The target is a DUF2695 domain-containing protein from Mycobacterium. Its binding site is a mostly helical surface where acidic side chains lie among hydrophobic ones, and the binder is a 126-residue nanobody.

Target sequence: MATSSDKERRKQLRDAYKQAEREAGPKLTRIDYEQLEDLLDYLEEQFDEEPCDHSARHAQRWAESRHIAWAGLAPELQEFGGYCDCEIVMNVVPEEVFG

Starting nanobody: AVQLQASGGGFVQPGGSLRLSCAASGFTSGIPAMGWFRQAPGKEREFVSAISGRGGLTYYADSVKGRFTISRDNSKNTVYLQMNSLRAEDTATYYCARGVFSFSGPDYGGYSGDVWGQGTQVTVSS

Predicted structure:
Amino acid sequence: MATSSDKERRKQLRDAYKQAEREAGPKLTRIDYEQLEDLLDYLEEQFDEEPCDHSARHAQRWAESRHIAWAGLAPELQEFGGYCDCEIVMNVVPEEVFG
Amino acid sequence: AVQLQASGGGFVQPGGSLRLSCAASGFTSGIPAMGWFRQAPGKEREFVSAISGRGGLTYYADSVKGRFTISRDNSKNTVYLQMNSLRAEDTATYYCARGVFSFSGPDYGGYSGDVWGQGTQVTVSS
């Protein structure tokens, strides 16, 4: 049942959850509150047409279209548990990120 | 602090329906992703369903697909679980929770979090 890939995924989730609870938790510095809301709106529109393919391809496309460097944004989203498009929508909460 | 209160459980005959509610309080701002879990006596807690903060993305355990529907009303900070075609094996205490969820990769339905409400009992018996 559990593989080494599954163990790593569960560790990532525990780390992201624990980081979100810390006073000095992860930060999102490459975009602001309104840009994050725009990203989330964009991603939800994509899911109306097709399910997540477990990549961050739509988030990357969004960043490129807004001239935001994906290489800098992606690691920050991942610190909040956003490794793919659906996880970004599920786990990266603007009010918790910027609040 | 965030507080979650699950309600709406009860006794129902097989084939019946119930609607559970999870009211959230203590959010100063934010629209969190929420999930439903259940635990039957002598069994481990299991994932039932999850919904994104904005409601555009929903997930279900295979055992409930087609019978249960998760939804939310953000004006009321409330998440719902509409349970139709109930079966005896759906008997459990149902909990709502907030945390970090994963639905990509081999650990579908992965969850980490500590914010739980009191559960609400659902009993399906003929």
């Amino acid at each position: 049942m559990a593989t080494s890939s599954d163990k790593e995924r569960r560790k990532q989730l525990r780390d992201a959850y624990k980081q979100a609870e810390r006073e000095a938790g992860p930060k999102l510095t490459r975009i602001d509150y309104e840009q994050l809301e725009d990203l989330l709106d964009y991603l939800e529109e994509q899911f109306d047409e097709e399910p997540c393919d477990h990549s961050a391809r739509h988030a990357q496309r969004w960043a490129e279209s807004r001239h935001i460097a994906w290489a800098g944004l992606a690691p920050e989203l991942q610190e909040f548990g956003g490794y793919c498009d659906c996880e970004i929508v599920m786990n990266v909460v603007p009010e918790e990120v910027f609040g | 602090a965030v507080q979650l209160q699950a309600s709406g459980g009860g006794f129902v005959q097989p084939g019946g329906s119930l609607r559970l509610s999870c009211a959230a309080s203590g959010f100063t701002s934010g629209i969190p992703a929420m999930g439903w879990f259940r635990q039957a006596p002598g069994k481990e807690r299991e994932f039932v369903s999850a919904i994104s903060g904005r409601g555009g993305l929903t997930y279900y355990a295979d055992s409930v697909k087609g019978r249960f529907t998760i939804s939310r009303d953000n004006s009321k900070n409330t998440v719902y679980l509409q349970m139709n075609s109930l079966r005896a094996e759906d008997t459990a205490t149902y909990y709502c929770a907030r945390g970090v969820f994963s639905f990509s990769g081999p650990d579908y339905g992965g969850y980490s979090g500590d914010v739980w409400g009191q559960g609400t009992q659902v009993t399906v018996s003929s």

All structures and outcomes here are computed, not measured. Numbering is sequential along each chain, without an antibody scheme.

Initially, binder Ala33, Leu57 and Phe103 gather around target Met90, while binder Arg54 and Arg98 form salt bridges with target Asp41 and Glu96. Each mutant is made from the working design, the best nanobody so far, and replaces it only if predicted to be better.

## Mutant 1

Following Gly30His and Arg54Tyr, the target is predicted to be bound far worse than by the starting design. Arg54 in CDR2 lies against target Leu40 and pairs with Asp41, a salt bridge tyrosine cannot make. That loss may matter, but the mutant has no reliable pose to inspect.

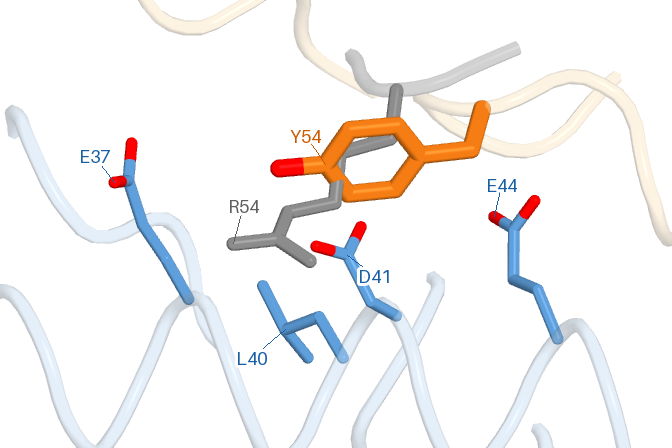
Arg54Tyr, with the old side chain gray, the new one orange, and target Glu37, Leu40, Asp41 and Glu44 blue. Here and below, any dashes link polar atoms that lie close in one sampled model; the description keeps to bonds found in a majority of the models.

## Mutant 2

The sequence containing Val100Thr, Pro106Asp, Asp107Thr and Asp114Gly is predicted to bind about as tightly as the working design. Of these CDR3 residues, only Thr100 makes steady contact, against target Asn91. Binder Gly105 adds a backbone hydrogen bond to target His54, without net benefit.

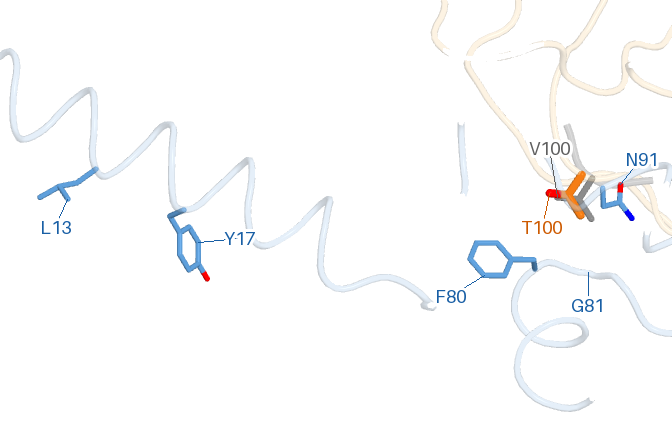
Val100Thr with target Phe80, Gly81 and Asn91.

## Mutant 3

For the binder carrying Ser29Val and Ala33Ile, modelled association is strongly disfavored relative to the working design. The original CDR1 residues touch target Glu95 and Met90, respectively. The mutant cannot be placed confidently, so the cause is unclear.

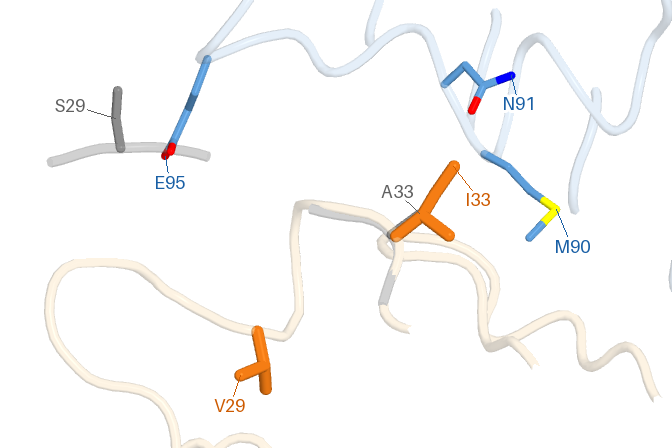
Ala33Ile and Ser29Val with target Met90, Asn91 and Glu95.

## Mutant 4

Predicted affinity after Arg54Asp and Arg98Leu stands far below that of the working design. No dependable pose emerges. Removing the partners of target Asp41 and Glu96, while bringing negative charge to an acidic surface, is a likely reason.

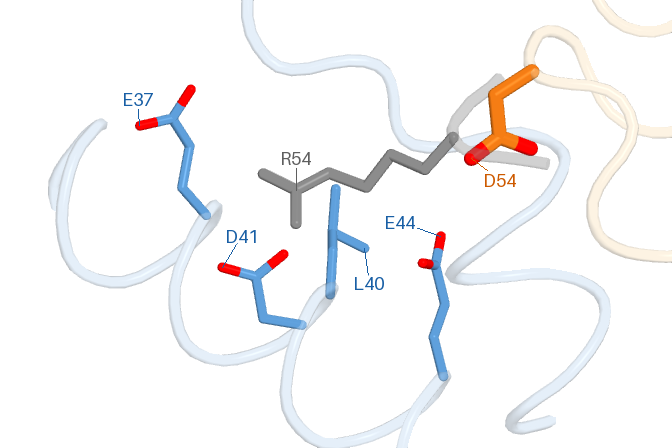
Arg54Asp with target Leu40, Asp41 and Glu44.

## Mutant 5

Following Ser52Asn, Phe103Pro, Pro106Asp and Asp107Thr, the target is expected to be bound worse. Proline removes the ring that rests on target Met90 and restricts the CDR3 backbone. Either could hurt, though the new pose is uncertain.

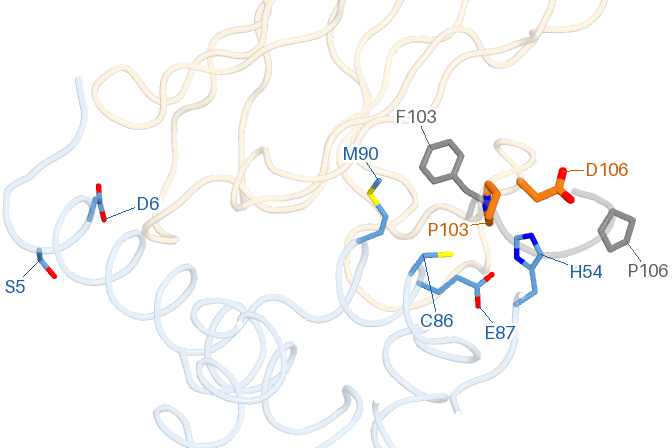
Phe103Pro and Pro106Asp with target His54, Cys86, Glu87 and Met90.

## Mutant 6

The sequence containing Ala33Met and Ala50Asn binds with roughly unchanged predicted tightness. Met33 still touches target Met90, but the pose shifts: binder Ser52 gains contact with Met90, Phe103 loses it, and Phe101 reaches target Cys86 and Glu87. These changes apparently cancel, and the starting design stays.

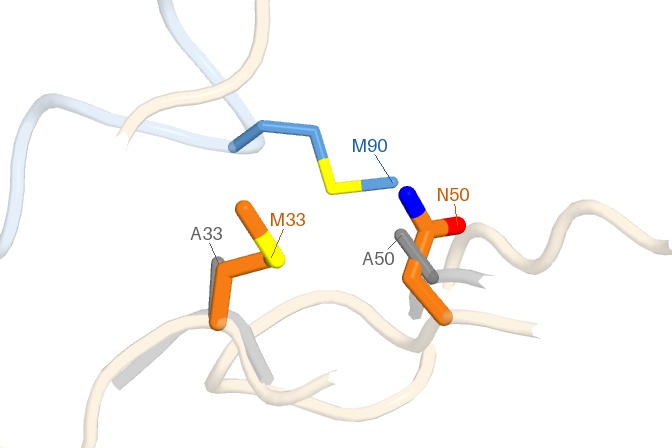
Ala33Met and Ala50Asn with target Met90.

## Mutant 7

For the binder carrying Ser52Asn, Gly56Thr, Val100Thr and Phe103Ile, predicted association is favored over the working design. Three marginal positions now engage. Asn52 lies against target Val89 and Met90, Thr56 hydrogen-bonds to target Glu44, and Thr100 meets target Asn91. Threonine's hydroxyl suits a carboxylate, where glycine has no side chain to offer.

Ile103 trades the phenylalanine's Met90 contact for target Cys86 and Glu87, with a backbone hydrogen bond to the latter. All four are kept, with none individually creditable.

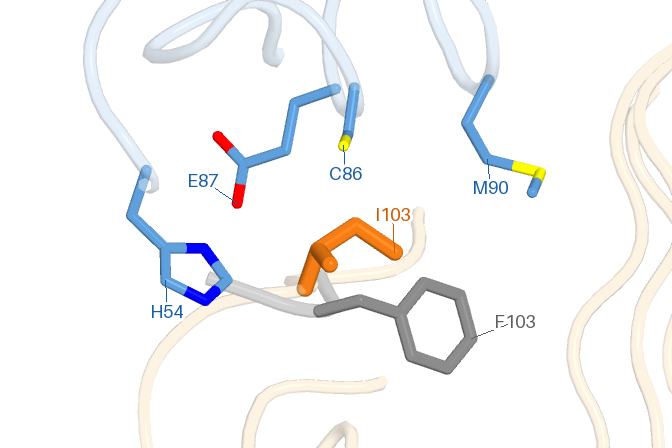
Phe103Ile with target Cys86, Glu87 and Met90.

## Mutant 8

Computed affinity after Ala33Pro and Tyr108Val stands above that of the working design. Pro33 retains target Met90 and adds Val93, a plausible match for its compact, nonpolar ring. Binder Ala50 also gains Met90, although Tyr59 and Phe101 lose it. Position 108 makes no steady contact but could act indirectly. Both substitutions carry forward.

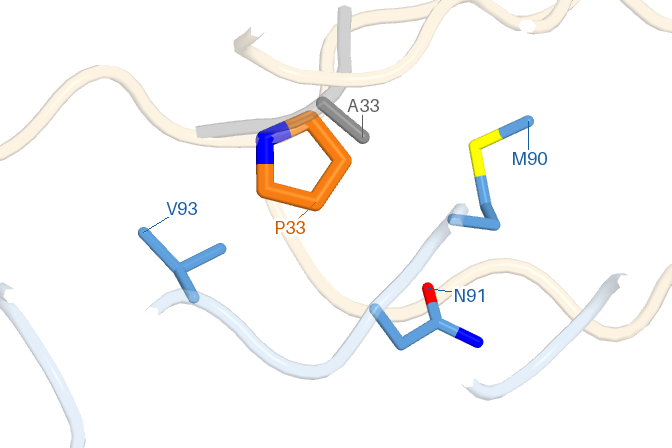
Ala33Pro with target Met90, Asn91 and Val93.

## Mutant 9

Following Thr56Lys and Ile103Arg, the target is predicted to be bound far worse. Lys56 touches target Glu44 but loses the hydrogen bond. Arg103 reaches target His54 and Tyr83 while giving up Cys86 and Met90, both touched by isoleucine in the working design. Neither new charge forms a salt bridge that might compensate.

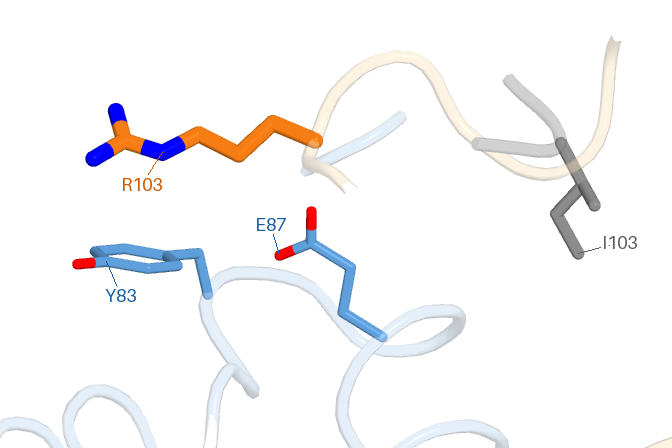
Ile103Arg with target Tyr83 and Glu87, the old binder overlaid on the new pose.

## Mutant 10

The sequence containing Asn52Val and Thr100Val is expected to bind much more loosely. In the working design, Asn52 hydrogen-bonds to the backbone of target Val89, and Thr100 contacts target Asn91. Valine lacks their polar groups, which may explain the drop, but there is no trustworthy pose to confirm it.

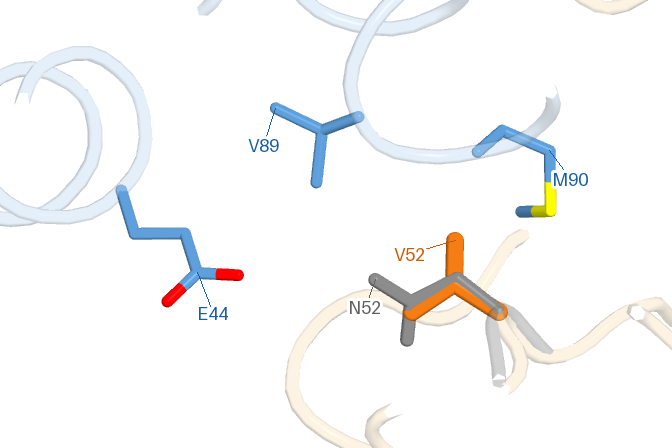
Asn52Val, overlaid on the earlier pose, with target Glu44, Val89 and Met90.

## Mutant 11

For the binder carrying Arg54Lys and Thr56His, modelled association is strongly disfavored. Arg54 by now bridges both target Asp41 and Glu44 while resting on Leu40, whereas lysine pairs only with Glu37. His56 retains the hydrogen bond to Glu44, so suspicion falls on losing arginine's broad guanidinium group, although binder Pro33 also loses target Val93.

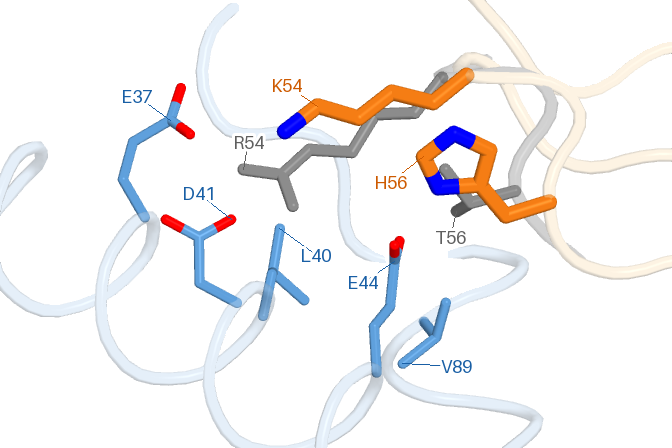
Arg54Lys and Thr56His with target Glu37, Leu40, Asp41 and Glu44.

## Mutant 12

Predicted affinity after Gly30Asn, Pro32Arg, Ala50Ile and Asn52Gly stands far below that of the working design. Arg32 gains a salt bridge with target Glu96, but Gly52 loses the bond to target Val89, and positions 50 and 52 now only graze Met90. The new ion pair seems poor compensation for that fit.

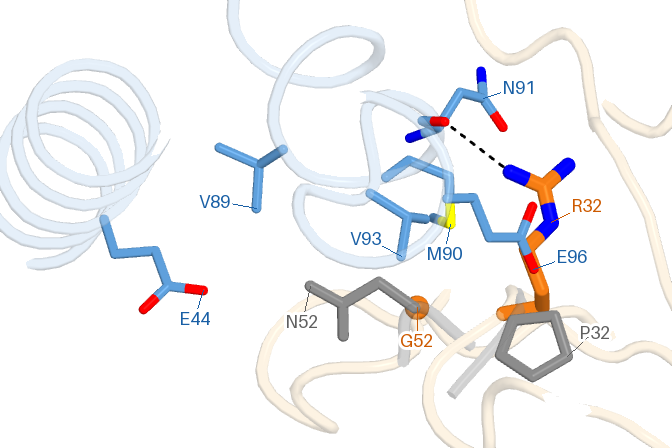
Asn52Gly and Pro32Arg with target Val89, Met90 and Glu96.

## Mutant 13

Following Gly53Asn and Tyr111Leu, the target is predicted to be bound better. Asn53 reaches target Val93 from a previously unengaged CDR2 position, and binder Arg98 regains its salt bridge with target Glu96. Position 111 has no steady contact before or after, so its share is unknown. Both are kept.

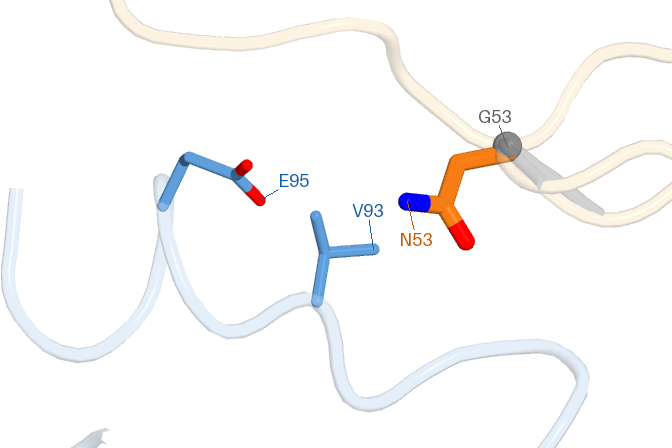
Gly53Asn with target Val93 and Glu95.

## Mutant 14

The sequence containing Ser29Phe and Thr56Asp is computed to bind much more loosely. Asp56 replaces a hydrogen bond to target Glu44 with a nearby negative charge, making repulsion a likely cause. Phe29 merely brushes target Glu96, and binder Arg54 leaves target Leu40.

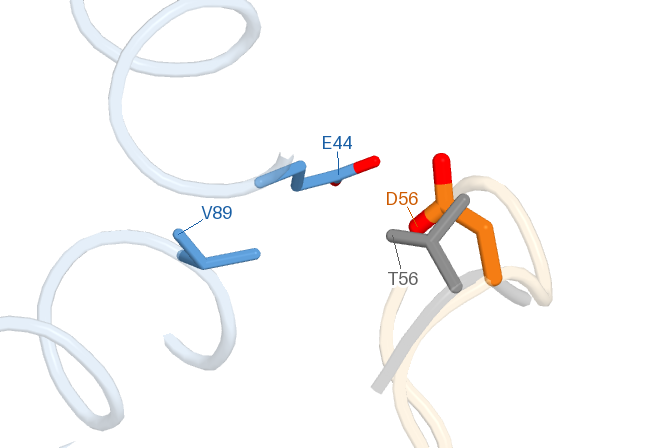
Thr56Asp with target Glu44 and Val89.

## Mutant 15

For the binder carrying Arg54His and Leu57Val, predicted association is strongly disfavored. Histidine, shorter and mostly neutral, keeps none of arginine's contacts. The smaller Val57 touches target Phe47 and Val89 but loses Cys86 and Met90. Binder Asn52 also loses its hydrogen bond, suggesting a general loosening of CDR2.

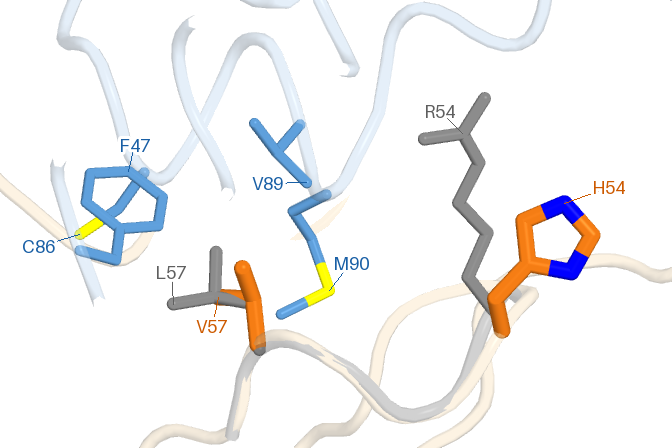
Leu57Val and Arg54His with target Phe47, Cys86, Val89 and Met90, the old binder overlaid on the new pose.

## Mutant 16

Modelled affinity after Pro106Asp and Asp107Thr stands above that of the working design. Neither position contacts the target steadily, so the effect may come through CDR3's shape. Binder Gly105 gains a backbone hydrogen bond to target His54, and binder Tyr59 and Phe101 replace Ala50 and Ile103 against target Met90. The pair is kept. Mutants 2 and 5 also contain it without improving, so the accompanying residues appear to matter.

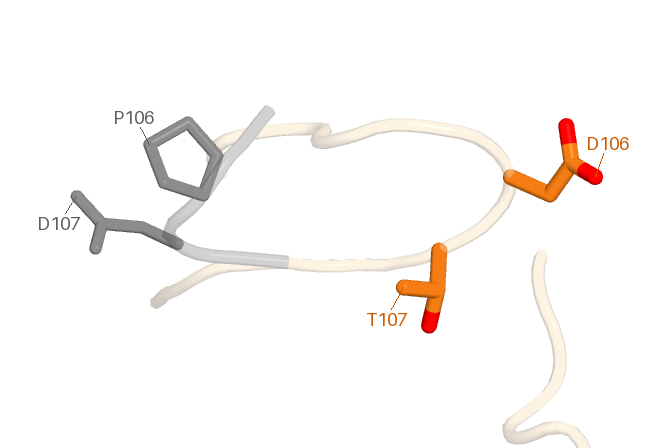
Pro106Asp and Asp107Thr, the old binder overlaid on the new pose.

## Mutant 17

Following Arg54Lys and Phe101Trp, the target is expected to be bound far worse. Trp101 preserves phenylalanine's contacts with target Met90 and Asn91. Lys54 holds target Asp41 but loses Glu44 and Leu40, while binder Asn52 lets go of target Val89 and Met90. Again, charge alone seems insufficient at position 54, though tryptophan's bulk could contribute.

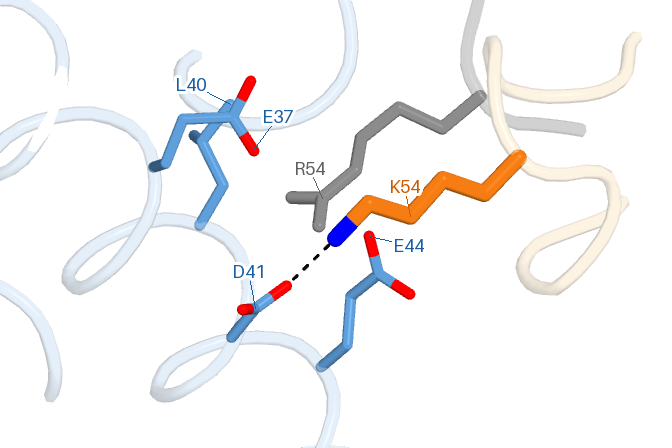
Arg54Lys with target Leu40, Asp41 and Glu44.

## The final design

Mutant 16 is the overall best, with a confidently modelled interface and far better predicted binding than the start. It carries Ala33Pro, Ser52Asn, Gly53Asn, Gly56Thr, Val100Thr, Phe103Ile, Pro106Asp, Asp107Thr, Tyr108Val and Tyr111Leu.

Final sequence: AVQLQASGGGFVQPGGSLRLSCAASGFTSGIPPMGWFRQAPGKEREFVSAINNRGTLTYYADSVKGRFTISRDNSKNTVYLQMNSLRAEDTATYYCARGTFSISGDTVGGLSGDVWGQGTQVTVSS

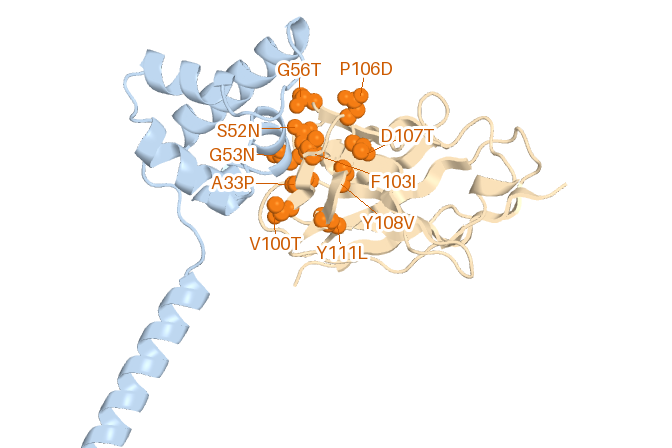
The final complex, with the target pale blue, the binder pale orange and substituted side chains as orange spheres.

Because substitutions come in groups, individual preferences are inferences. In CDR2, the predictions favor arginine at 54 to span target Asp41 and Glu44, a small neutral hydrogen-bond donor at 56 for Glu44, and asparagines at 52 and 53 for the target's Val89 backbone and Val93.

Around target Cys86, Val89 and Met90, they favor hydrophobic cover from binder Leu57, Tyr59, Phe101 and Ile103. CDR3 adds Thr100 against target Asn91, Arg98 opposite target Glu96, and backbone hydrogen bonds to target His54, Glu87 and Asn91.

The predictions argue against replacing Arg54, even with lysine, putting either charge at 56, placing valine or glycine at 52, or shortening Leu57. Acidic as this site is, they also disfavor adding positive charge at the expense of existing packing and hydrogen bonds.